The binder covers a patch of loops, strand edges and a little helix on a single-stranded DNA binding protein from Acrochaetiaceae, where aromatic side chains lie among charged ones.

Target sequence: MNFCFLTAQIATWPEKYISKKGKLFTHFFIRVPNPKKGNPFFYIHASARQETALQLINWYARGDYILLEGHLRLNMSANRNYHLELNILRESPLVLEL

Starting antibody Fv: VH: EVKLVESGPELKKPGETVKISCKASGFTDTDDIINWVKQAPGKGLKWMGWIYEVFAHPTYADDFKGRFAFSLETSASTAYLQINNLKNEDTATYFCARITRKDNPMEYWGQGTTLTVSS VL: DIVMTQAPATLSVTPGDRVSLSCRASQSIGNYLYWYQQKSHESPRLLLKYASTLHSGIPSRFSGSGSGSDFTLTINSVEPEDVGMYYCQNGRTATLTFGGGTKLEIK

This is the structural model for those sequences.
């Protein structure tokens, strides 16, 4: 089963895109803390379609904390570099109690 | 100690190309966002778009799709705005503005580059 | 597609006056609203973030209020150095639109 729950911070504003078939989608980057020295964040490419995309585009901004439900994919480029992609099925705002 | 320094004033003719630079110093993060903002003489601020430093991915406002290009030279900590096929309405001051990792407002601004396009 | 509308276009005031500048968004942007000041021949500077949070180094006579689509910048007691342009900006969506600006001047 490829299904995950991920808490992350939105790293780039979700942008509106329309596919060649006229379908609404968005893609953007999220980030999670990276424990390795050097880069303090690990970046994941995220995408969403239809109503989930519309919610992300209209109601979320860079810096927001978010809970994401979806599918993780590892994509391999021609030079054997692996890139993580999250296909978002459901989003929820993450409210931090202080 | 952080600052943004833009290239000097430009005088151009219609049809020419200009490349404006924005050099950053004192910034320690590599995932900031560089914005470009146009201000025509006597007019307000108009957001042109941005480029993410980490991904080198530009986004353009609708009015600035086509003749405008944002780019980065990360080894020199410099962002560029290129304007092709210059028109008289491109006469303006162009600001670079930086959004840091910490927050979303444009906290740091360059001094502005004045571009004059005249026949 | 968010349009930011500022009013009035110009305010002429006397030092010591309390003044309010209006900014309206064409749709709700929550509290993702920023205010900038631009003095003559200078770059803009950040005044307020998230509608009401004063940026570091900005005098306490500046304050902000509002949420959703209606926002106000207030200068409690105007000083001569406050002359300039004031811009609001949408910060919620991927189009960081500025308002048209309000010019503050001294009578």
């Amino acid at each position: 089963m490829n299904f995950c729950f991920l808490t992350a911070q939105i790293a780039t504003w979700p942008e509106k895109y329309i596919s060649k078939k006229g379908k609404l989608f968005t893609h953007f980057f999220i980030r999670v803390p990276n424990p390795k020295k050097g880069n303090p964040f690990f970046y994941i490419h995220a995408s969403a379609r239809q109503e989930t995309a519309l919610q992300l585009i209209n109601w979320y901004a860079r810096g927001d904390y978010i809970l994401l439900e979806g599918h993780l994919r590892l994509n391999m480029s021609a030079n054997r570099n692996y890139h993580l992609e999250l296909n978002i099925l459901r989003e929820s705002p993450l409210v931090l109690e202080l | 100690e952080v600052k943004l320094v833009e290239s000097g004033p430009e005088l151009k003719k219609p049809g020419e190309t200009v490349k404006i630079s924005c050099k950053a110093s004192g910034f320690t993060d590599t995932d900031d966002i560089i914005n470009w903002v146009k201000q025509a003489p006597g007019k307000g601020l108009k957001w042109m778009g941005w480029i993410y430093e980490v991904f080198a991915h530009p986004t353009y406002a609708d009015d600035f799709k086509g003749r405008f290009a944002f780019s980065l030279e990360t080894s020199a900590s410099t962002a560029y705005l290129q304007i092709n096929n210059l028109k008289n309405e491109d006469t303006a001051t162009y600001f670079c503005a930086r959004i840091t990792r910490k927050d979303n407002p444009m906290e740091y601004w360059g001094q502005g580059t004045t571009l004059t396009v005249s026949s | 597609d968010i349009v930011m509308t500022q009013a009035p276009a110009t305010l002429s005031v006397t030092p010591g006056d309390r003044v309010s500048l209006s900014c309206r968004a064409s749709q709700s942007i929550g509290n993702y609203l920023y205010w900038y000041q631009q003095k003559s021949h200078e770059s803009p500077r950040l005044l307020l973030k998230y509608a009401s949070t004063l940026h570091s180094g900005i005098p306490s006579r500046f304050s902000g209020s509002g949420s959703g689509s209606d926002f106000t910048l207030t200068i409690n007691s105007v000083e001569p150095e406050d002359v300039g342009m004031y811009y609001c900006q949408n910060g919620r969506t991927a189009t960081l639109t500025f308002g048209g600006g309000t010019k503050l001047e001294i009578k």

The patch includes target Trp13, Phe29, Tyr43 and Trp59, along with Glu15, Arg31 and Arg62. Binder residues are labelled heavy or light and numbered sequentially along each chain. Every structure and outcome here comes from computation, with nothing measured in an assay. Each variant is compared with the template, the best design so far.

## Light 96

Q: Tighter or looser binding after light Leu96Lys?

A: Neither, by prediction. Lysine lies against target Trp13 as this CDR-L3 leucine does, perhaps using its hydrocarbon stem. Heavy Trp50 and His57 gain contacts without evident benefit, and the template keeps leucine.

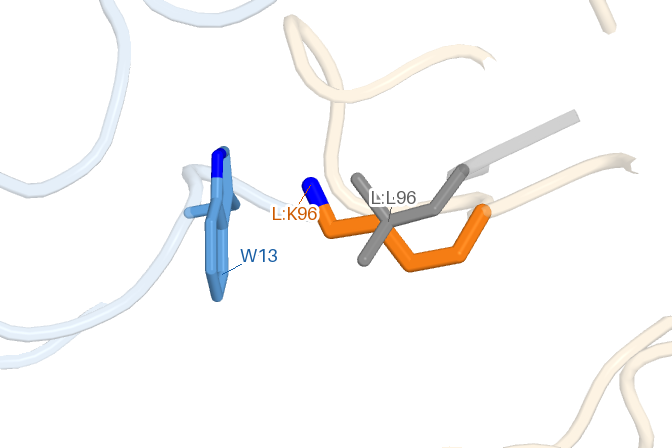
Light Leu96Lys beside target Trp13, with the old side chain gray, the new one orange and the target blue. These views use one predicted model apiece and draw its polar contacts as dashes; the description keeps to bonds found in a majority of the models.

## Light 52

Q: Would light Ser52Thr be expected to raise or lower binding?

A: Neither; binding likely stays unchanged. Both residues lack a lasting target contact from this CDR-L2 position, so serine stays.

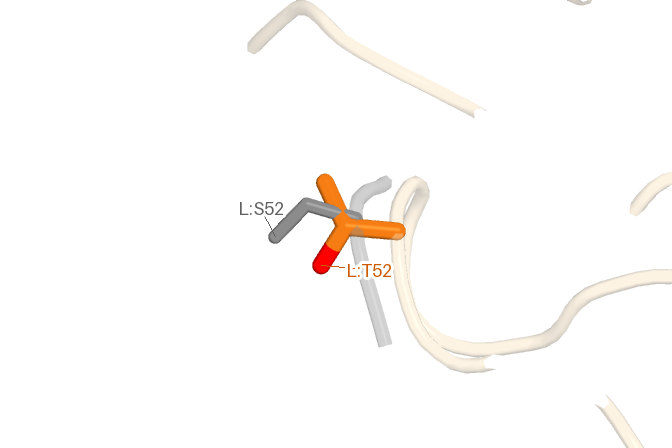
Light Ser52Thr, with no target residue near enough to draw.

## Heavy 101

Q: If the template acquires heavy Arg101Glu, which way does binding move?

A: Upward, most likely. The CDR-H3 arginine touches target Pro40 and Phe41 but sits near the similarly positive target Arg31. Glutamate gives up those contacts and forms a salt bridge with Arg31. Relief of repulsion plausibly explains the gain, and the change enters the template.

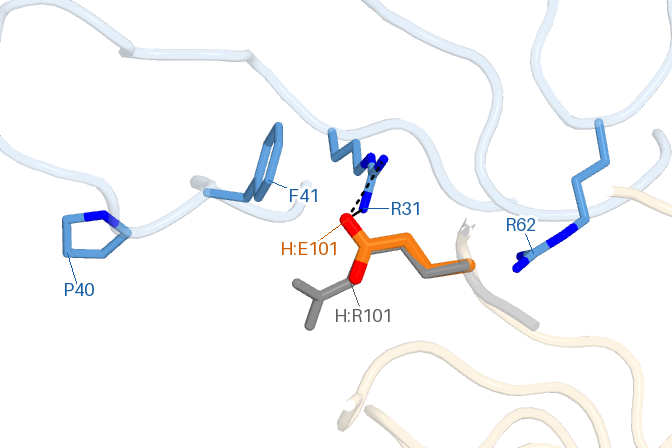
Heavy Arg101Glu with target Arg31, Pro40, Phe41 and Arg62.

## Heavy 99

Q: What happens to binding when the binder carries heavy Ile99Ser?

A: It probably deteriorates sharply. The CDR-H3 isoleucine rests against target Trp13, and with serine no reliable complex emerges. A small polar group may leave the indole ring poorly supported. Isoleucine stays.

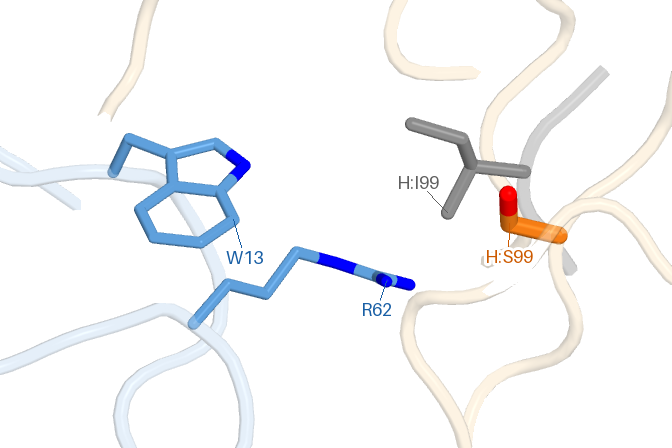
Heavy Ile99Ser with target Trp13 and Arg62.

## Light 32

Q: Does light Tyr32Trp enhance binding?

A: No, predicted binding falls greatly. The CDR-L1 tyrosine touches target Ala61 and hydrogen-bonds to target Asp64. The variant cannot be placed with confidence, so crowding by the larger ring is only a guess. The template keeps tyrosine.

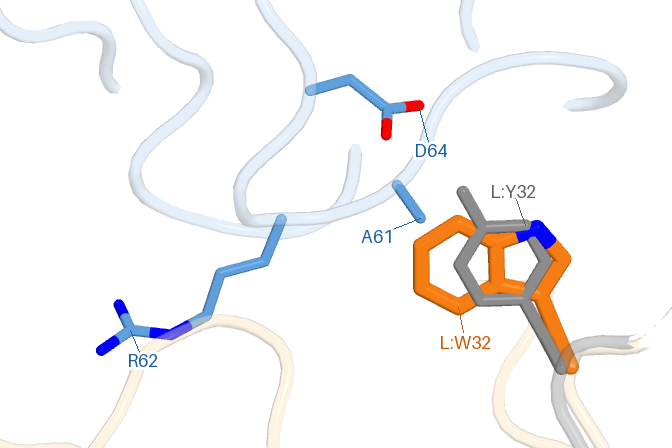
Light Tyr32Trp, laid onto the template's pose, with target Ala61, Arg62 and Asp64.

## Heavy 52

Q: Does heavy Tyr52Trp retain less affinity than the template?

A: No, it is predicted to hold more. In the template, this CDR-H2 tyrosine meets target Thr12 and Phe29. Tryptophan keeps both and also reaches target Ala11 and Tyr43, suggesting that its broader ring covers this partly aromatic surface better. The change is carried forward.

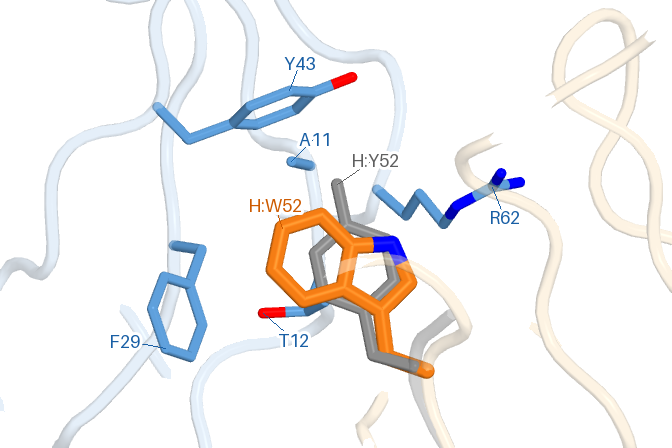
Heavy Tyr52Trp with target Ala11, Thr12, Phe29 and Tyr43.

## Asparagine at heavy 52

Q: Tighter or looser binding after heavy Trp52Asn?

A: Much looser, by prediction. Asparagine touches only target Thr12, abandoning Ala11, Phe29 and Tyr43. Contacts gained elsewhere apparently cannot replace the ring's coverage, and tryptophan stays.

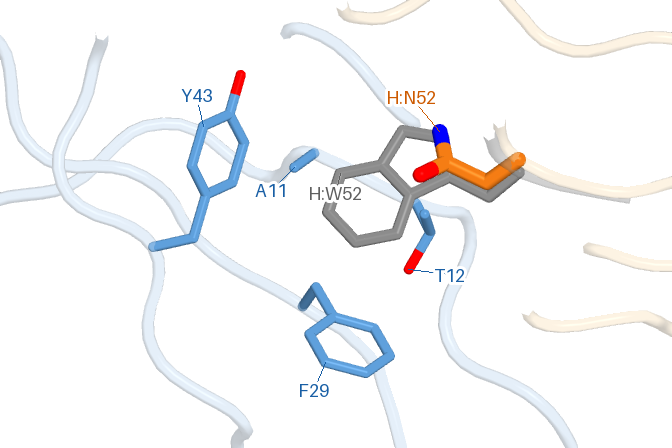
Heavy Trp52Asn with target Ala11, Thr12, Phe29 and Tyr43.

## Heavy 32

Q: Would heavy Asp32Ser be expected to raise or lower binding?

A: Neither, most likely. This CDR-H1 aspartate only grazes target Arg62, and serine makes no persistent contact. Neighbouring heavy Asp31 gains a salt bridge to that arginine, possibly compensating for the lost charge. The template is unchanged.

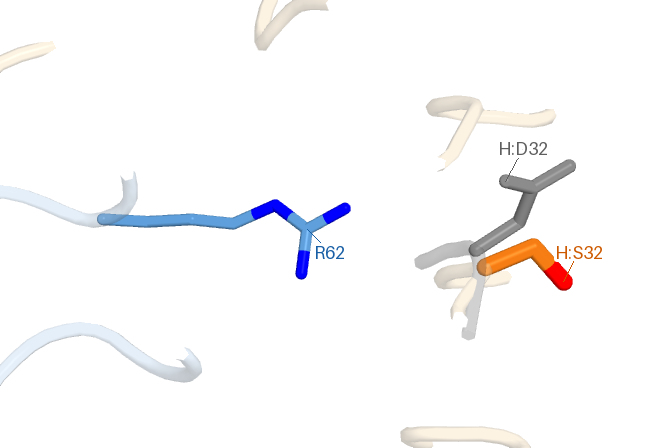
Heavy Asp32Ser with target Arg62.

## Tyrosine at light 96

Q: If the template acquires light Leu96Tyr, which way does binding move?

A: Steeply downward, most likely. Tyrosine still touches target Trp13, but the light Gly91 backbone loses its hydrogen bond to that residue. Since lysine is tolerated here, a rigid, bulky ring may be what disturbs the fit. Leucine stays.

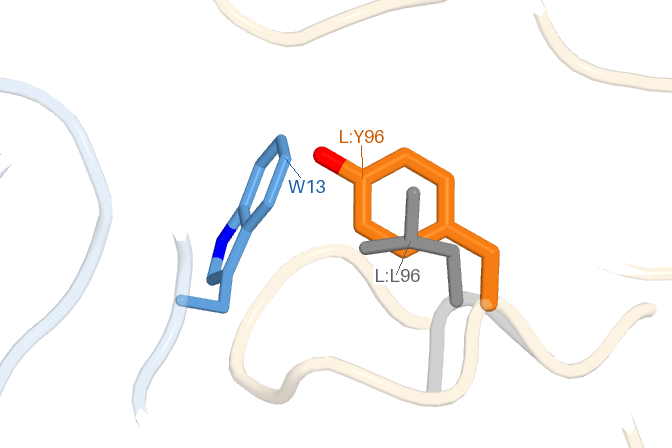
Light Leu96Tyr with target Trp13.

## Light 91

Q: What happens to binding with light Gly91Glu?

A: It probably deteriorates severely. This CDR-L3 position keeps its backbone hydrogen bond to target Trp13, and glutamate adds contact with the same residue, so the contacts do not explain the loss. Confining a charge beside the indole may be costly. Glycine stays.

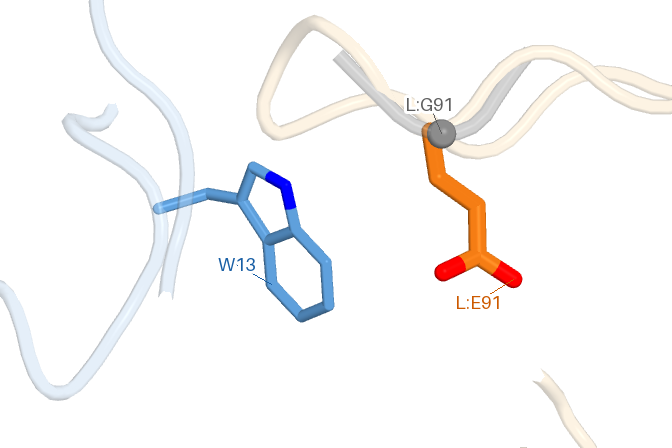
Light Gly91Glu with target Trp13.

## Heavy 104

Q: Does heavy Asn104Asp enhance binding?

A: No, it reduces predicted binding. The CDR-H3 asparagine nestles against target Trp13 and Arg62, hydrogen-bonding to both the backbone and side chain of the arginine. Aspartate trades all this for a salt bridge to Arg62, and heavy Asp31 loses its backbone bond there too. The neutral amide, which can both donate and accept hydrogen bonds, seems the better match and is retained.

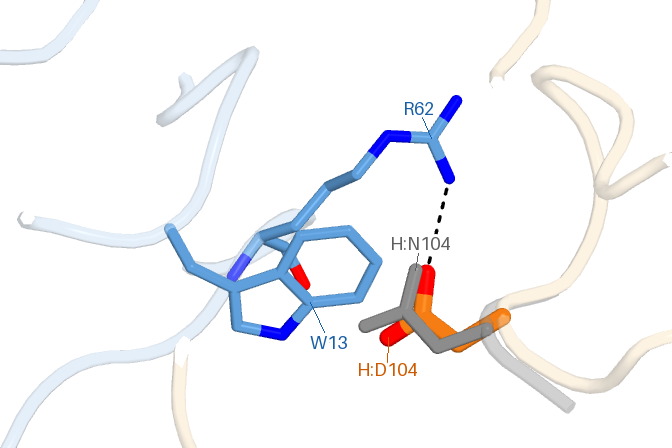
Heavy Asn104Asp with target Trp13 and Arg62.

## Light 32 and 91

Q: Does light Tyr32Phe/Gly91Ala retain less affinity than the template?

A: No, computed affinity is about the same. Lacking the hydroxyl, phenylalanine loses the bond to target Asp64 and only brushes target Ala61. Alanine preserves the backbone bond to target Trp13. Heavy Glu101 also exchanges its salt bridge for a backbone bond to target Arg62. The lost bonds appear dispensable in this combination, but neither change is adopted.

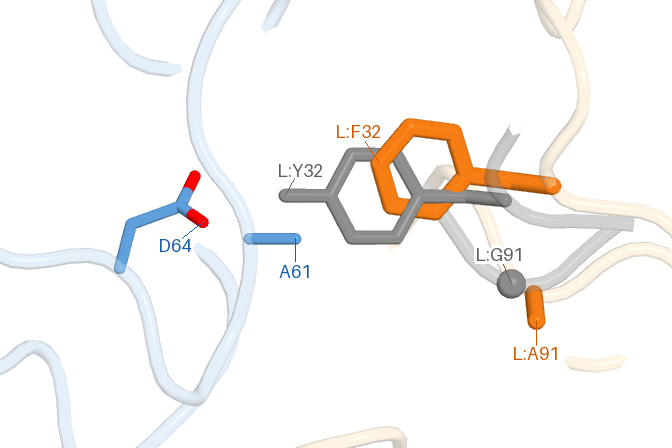
Light Tyr32Phe/Gly91Ala with target Ala61 and Asp64.

## Heavy 54 and 103

Q: Tighter or looser binding after heavy Val54Ile/Asp103Lys?

A: Looser, by prediction. In CDR-H2, isoleucine meets target Tyr43 just as valine does. In CDR-H3, lysine loses the aspartate's glancing contact with target Arg62. Reversing a charge near that arginine may hurt, but the two effects cannot be separated. Neither change is kept.

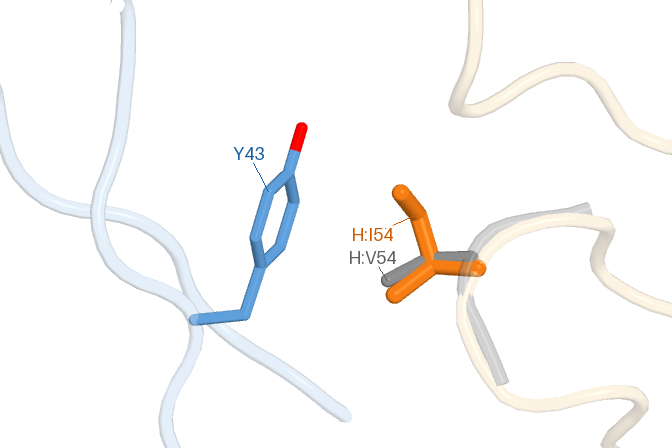
Heavy Val54Ile with target Tyr43.

## Heavy 52 and light 92

Q: Would heavy Trp52Tyr/light Arg92Lys be expected to raise or lower binding?

A: Lower it, most likely. Tyrosine keeps target Thr12 and bonds to the target Trp13 backbone, but loses Ala11, Phe29 and Tyr43. In CDR-L3, lysine keeps the arginine's contacts with target Trp59, drops its bond to the target Asn58 backbone and bonds to Trp13 through its own backbone. Reduced aromatic coverage is a plausible cause, though this variant isolates neither change. The template stands.

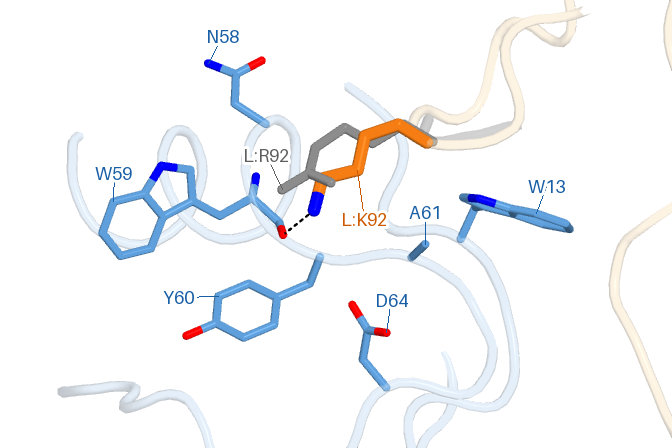
Light Arg92Lys with target Trp13, Asn58 and Trp59.

## Light 32 and 92

Q: If the template acquires light Tyr32Ser/Arg92Lys, which way does binding move?

A: Upward, most likely. Serine gives up the tyrosine's contacts with target Ala61 and Asp64, while lysine holds target Trp59 but releases Asn58. Heavy Glu101 swaps its salt bridge for a backbone bond to target Arg62, and heavy Lys102 approaches the positive target Arg31 and Arg62. These contacts do not explain the gain, and neither change can be credited alone. Both enter the template.

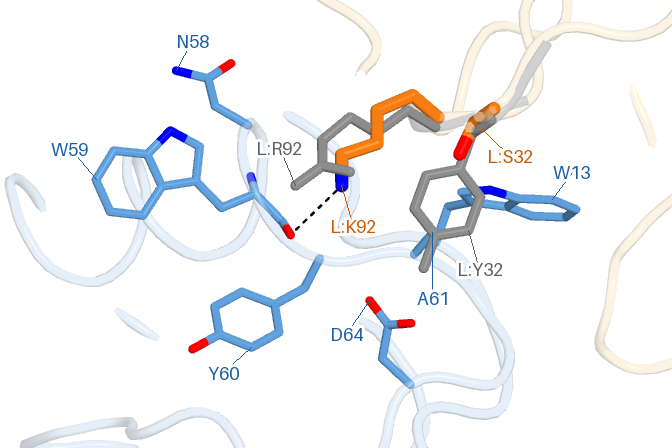
Light Tyr32Ser/Arg92Lys with target Asn58, Trp59, Ala61 and Asp64.

## Tyrosine at heavy 52

Q: What happens to binding when this template carries heavy Trp52Tyr?

A: It probably deteriorates greatly. Tryptophan spans target Ala11, Thr12, Phe29 and Tyr43, whereas tyrosine yields no dependable binding arrangement. The template seems to rely on the larger ring, and keeps it.

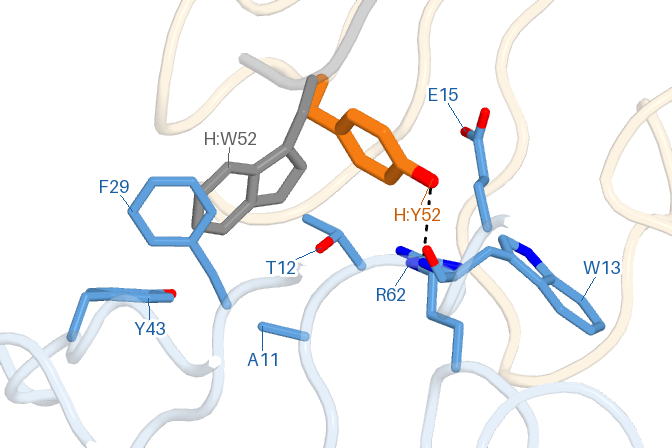
Heavy Trp52Tyr with target Ala11, Thr12, Trp13, Phe29 and Tyr43.

## Heavy 52 and 99

Q: Does heavy Trp52Val/Ile99Glu enhance binding?

A: No, predicted binding is far weaker, and the complex is too uncertain to read. Valine removes the broad ring, while glutamate puts a charge where isoleucine skims target Trp13 and Arg62. Either could contribute, and neither is adopted.

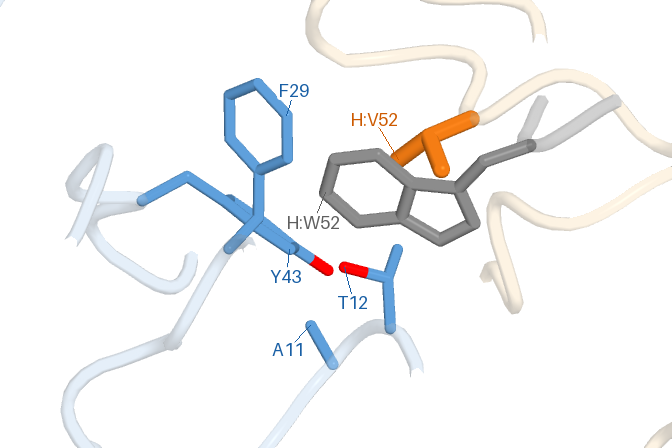
Heavy Trp52Val with target Ala11, Thr12, Phe29 and Tyr43.

## What the target wants

The best design carries heavy Tyr52Trp/Arg101Glu and light Tyr32Ser/Arg92Lys. It is predicted to bind far better than the start, with a confidently modelled interface.

Final sequence: VH: EVKLVESGPELKKPGETVKISCKASGFTDTDDIINWVKQAPGKGLKWMGWIWEVFAHPTYADDFKGRFAFSLETSASTAYLQINNLKNEDTATYFCARITEKDNPMEYWGQGTTLTVSS VL: DIVMTQAPATLSVTPGDRVSLSCRASQSIGNSLYWYQQKSHESPRLLLKYASTLHSGIPSRFSGSGSGSDFTLTINSVEPEDVGMYYCQNGKTATLTFGGGTKLEIK

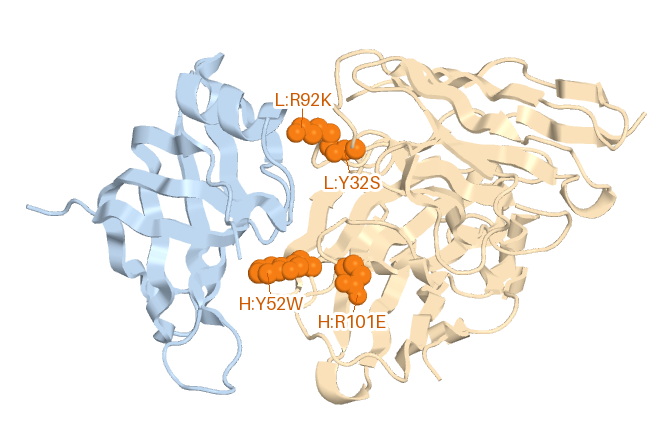
The whole final complex, with the target pale blue, the binder pale orange and side chains that differ from the start as orange spheres.

The predictions favor tryptophan at heavy 52, spread across target Ala11, Thr12, Phe29 and Tyr43. Around target Trp13, they favor hydrophobic isoleucine at heavy 99, a non-aromatic chain such as leucine at light 96, and a very small residue at light 91. Target Arg62 is better served by the hydrogen-bonding amide of heavy Asn104 than by aspartate.

At heavy 101, near target Arg31, glutamate is preferred to arginine, although its salt bridge does not persist in the final design. Serine at light 32 and lysine at light 92 are favored as a pair.

The predictions argue against shrinking heavy 52, making heavy 99 polar, or combining heavy Val54Ile with Asp103Lys. On the light chain, they disfavor tryptophan at 32, glutamate at 91 and tyrosine at 96.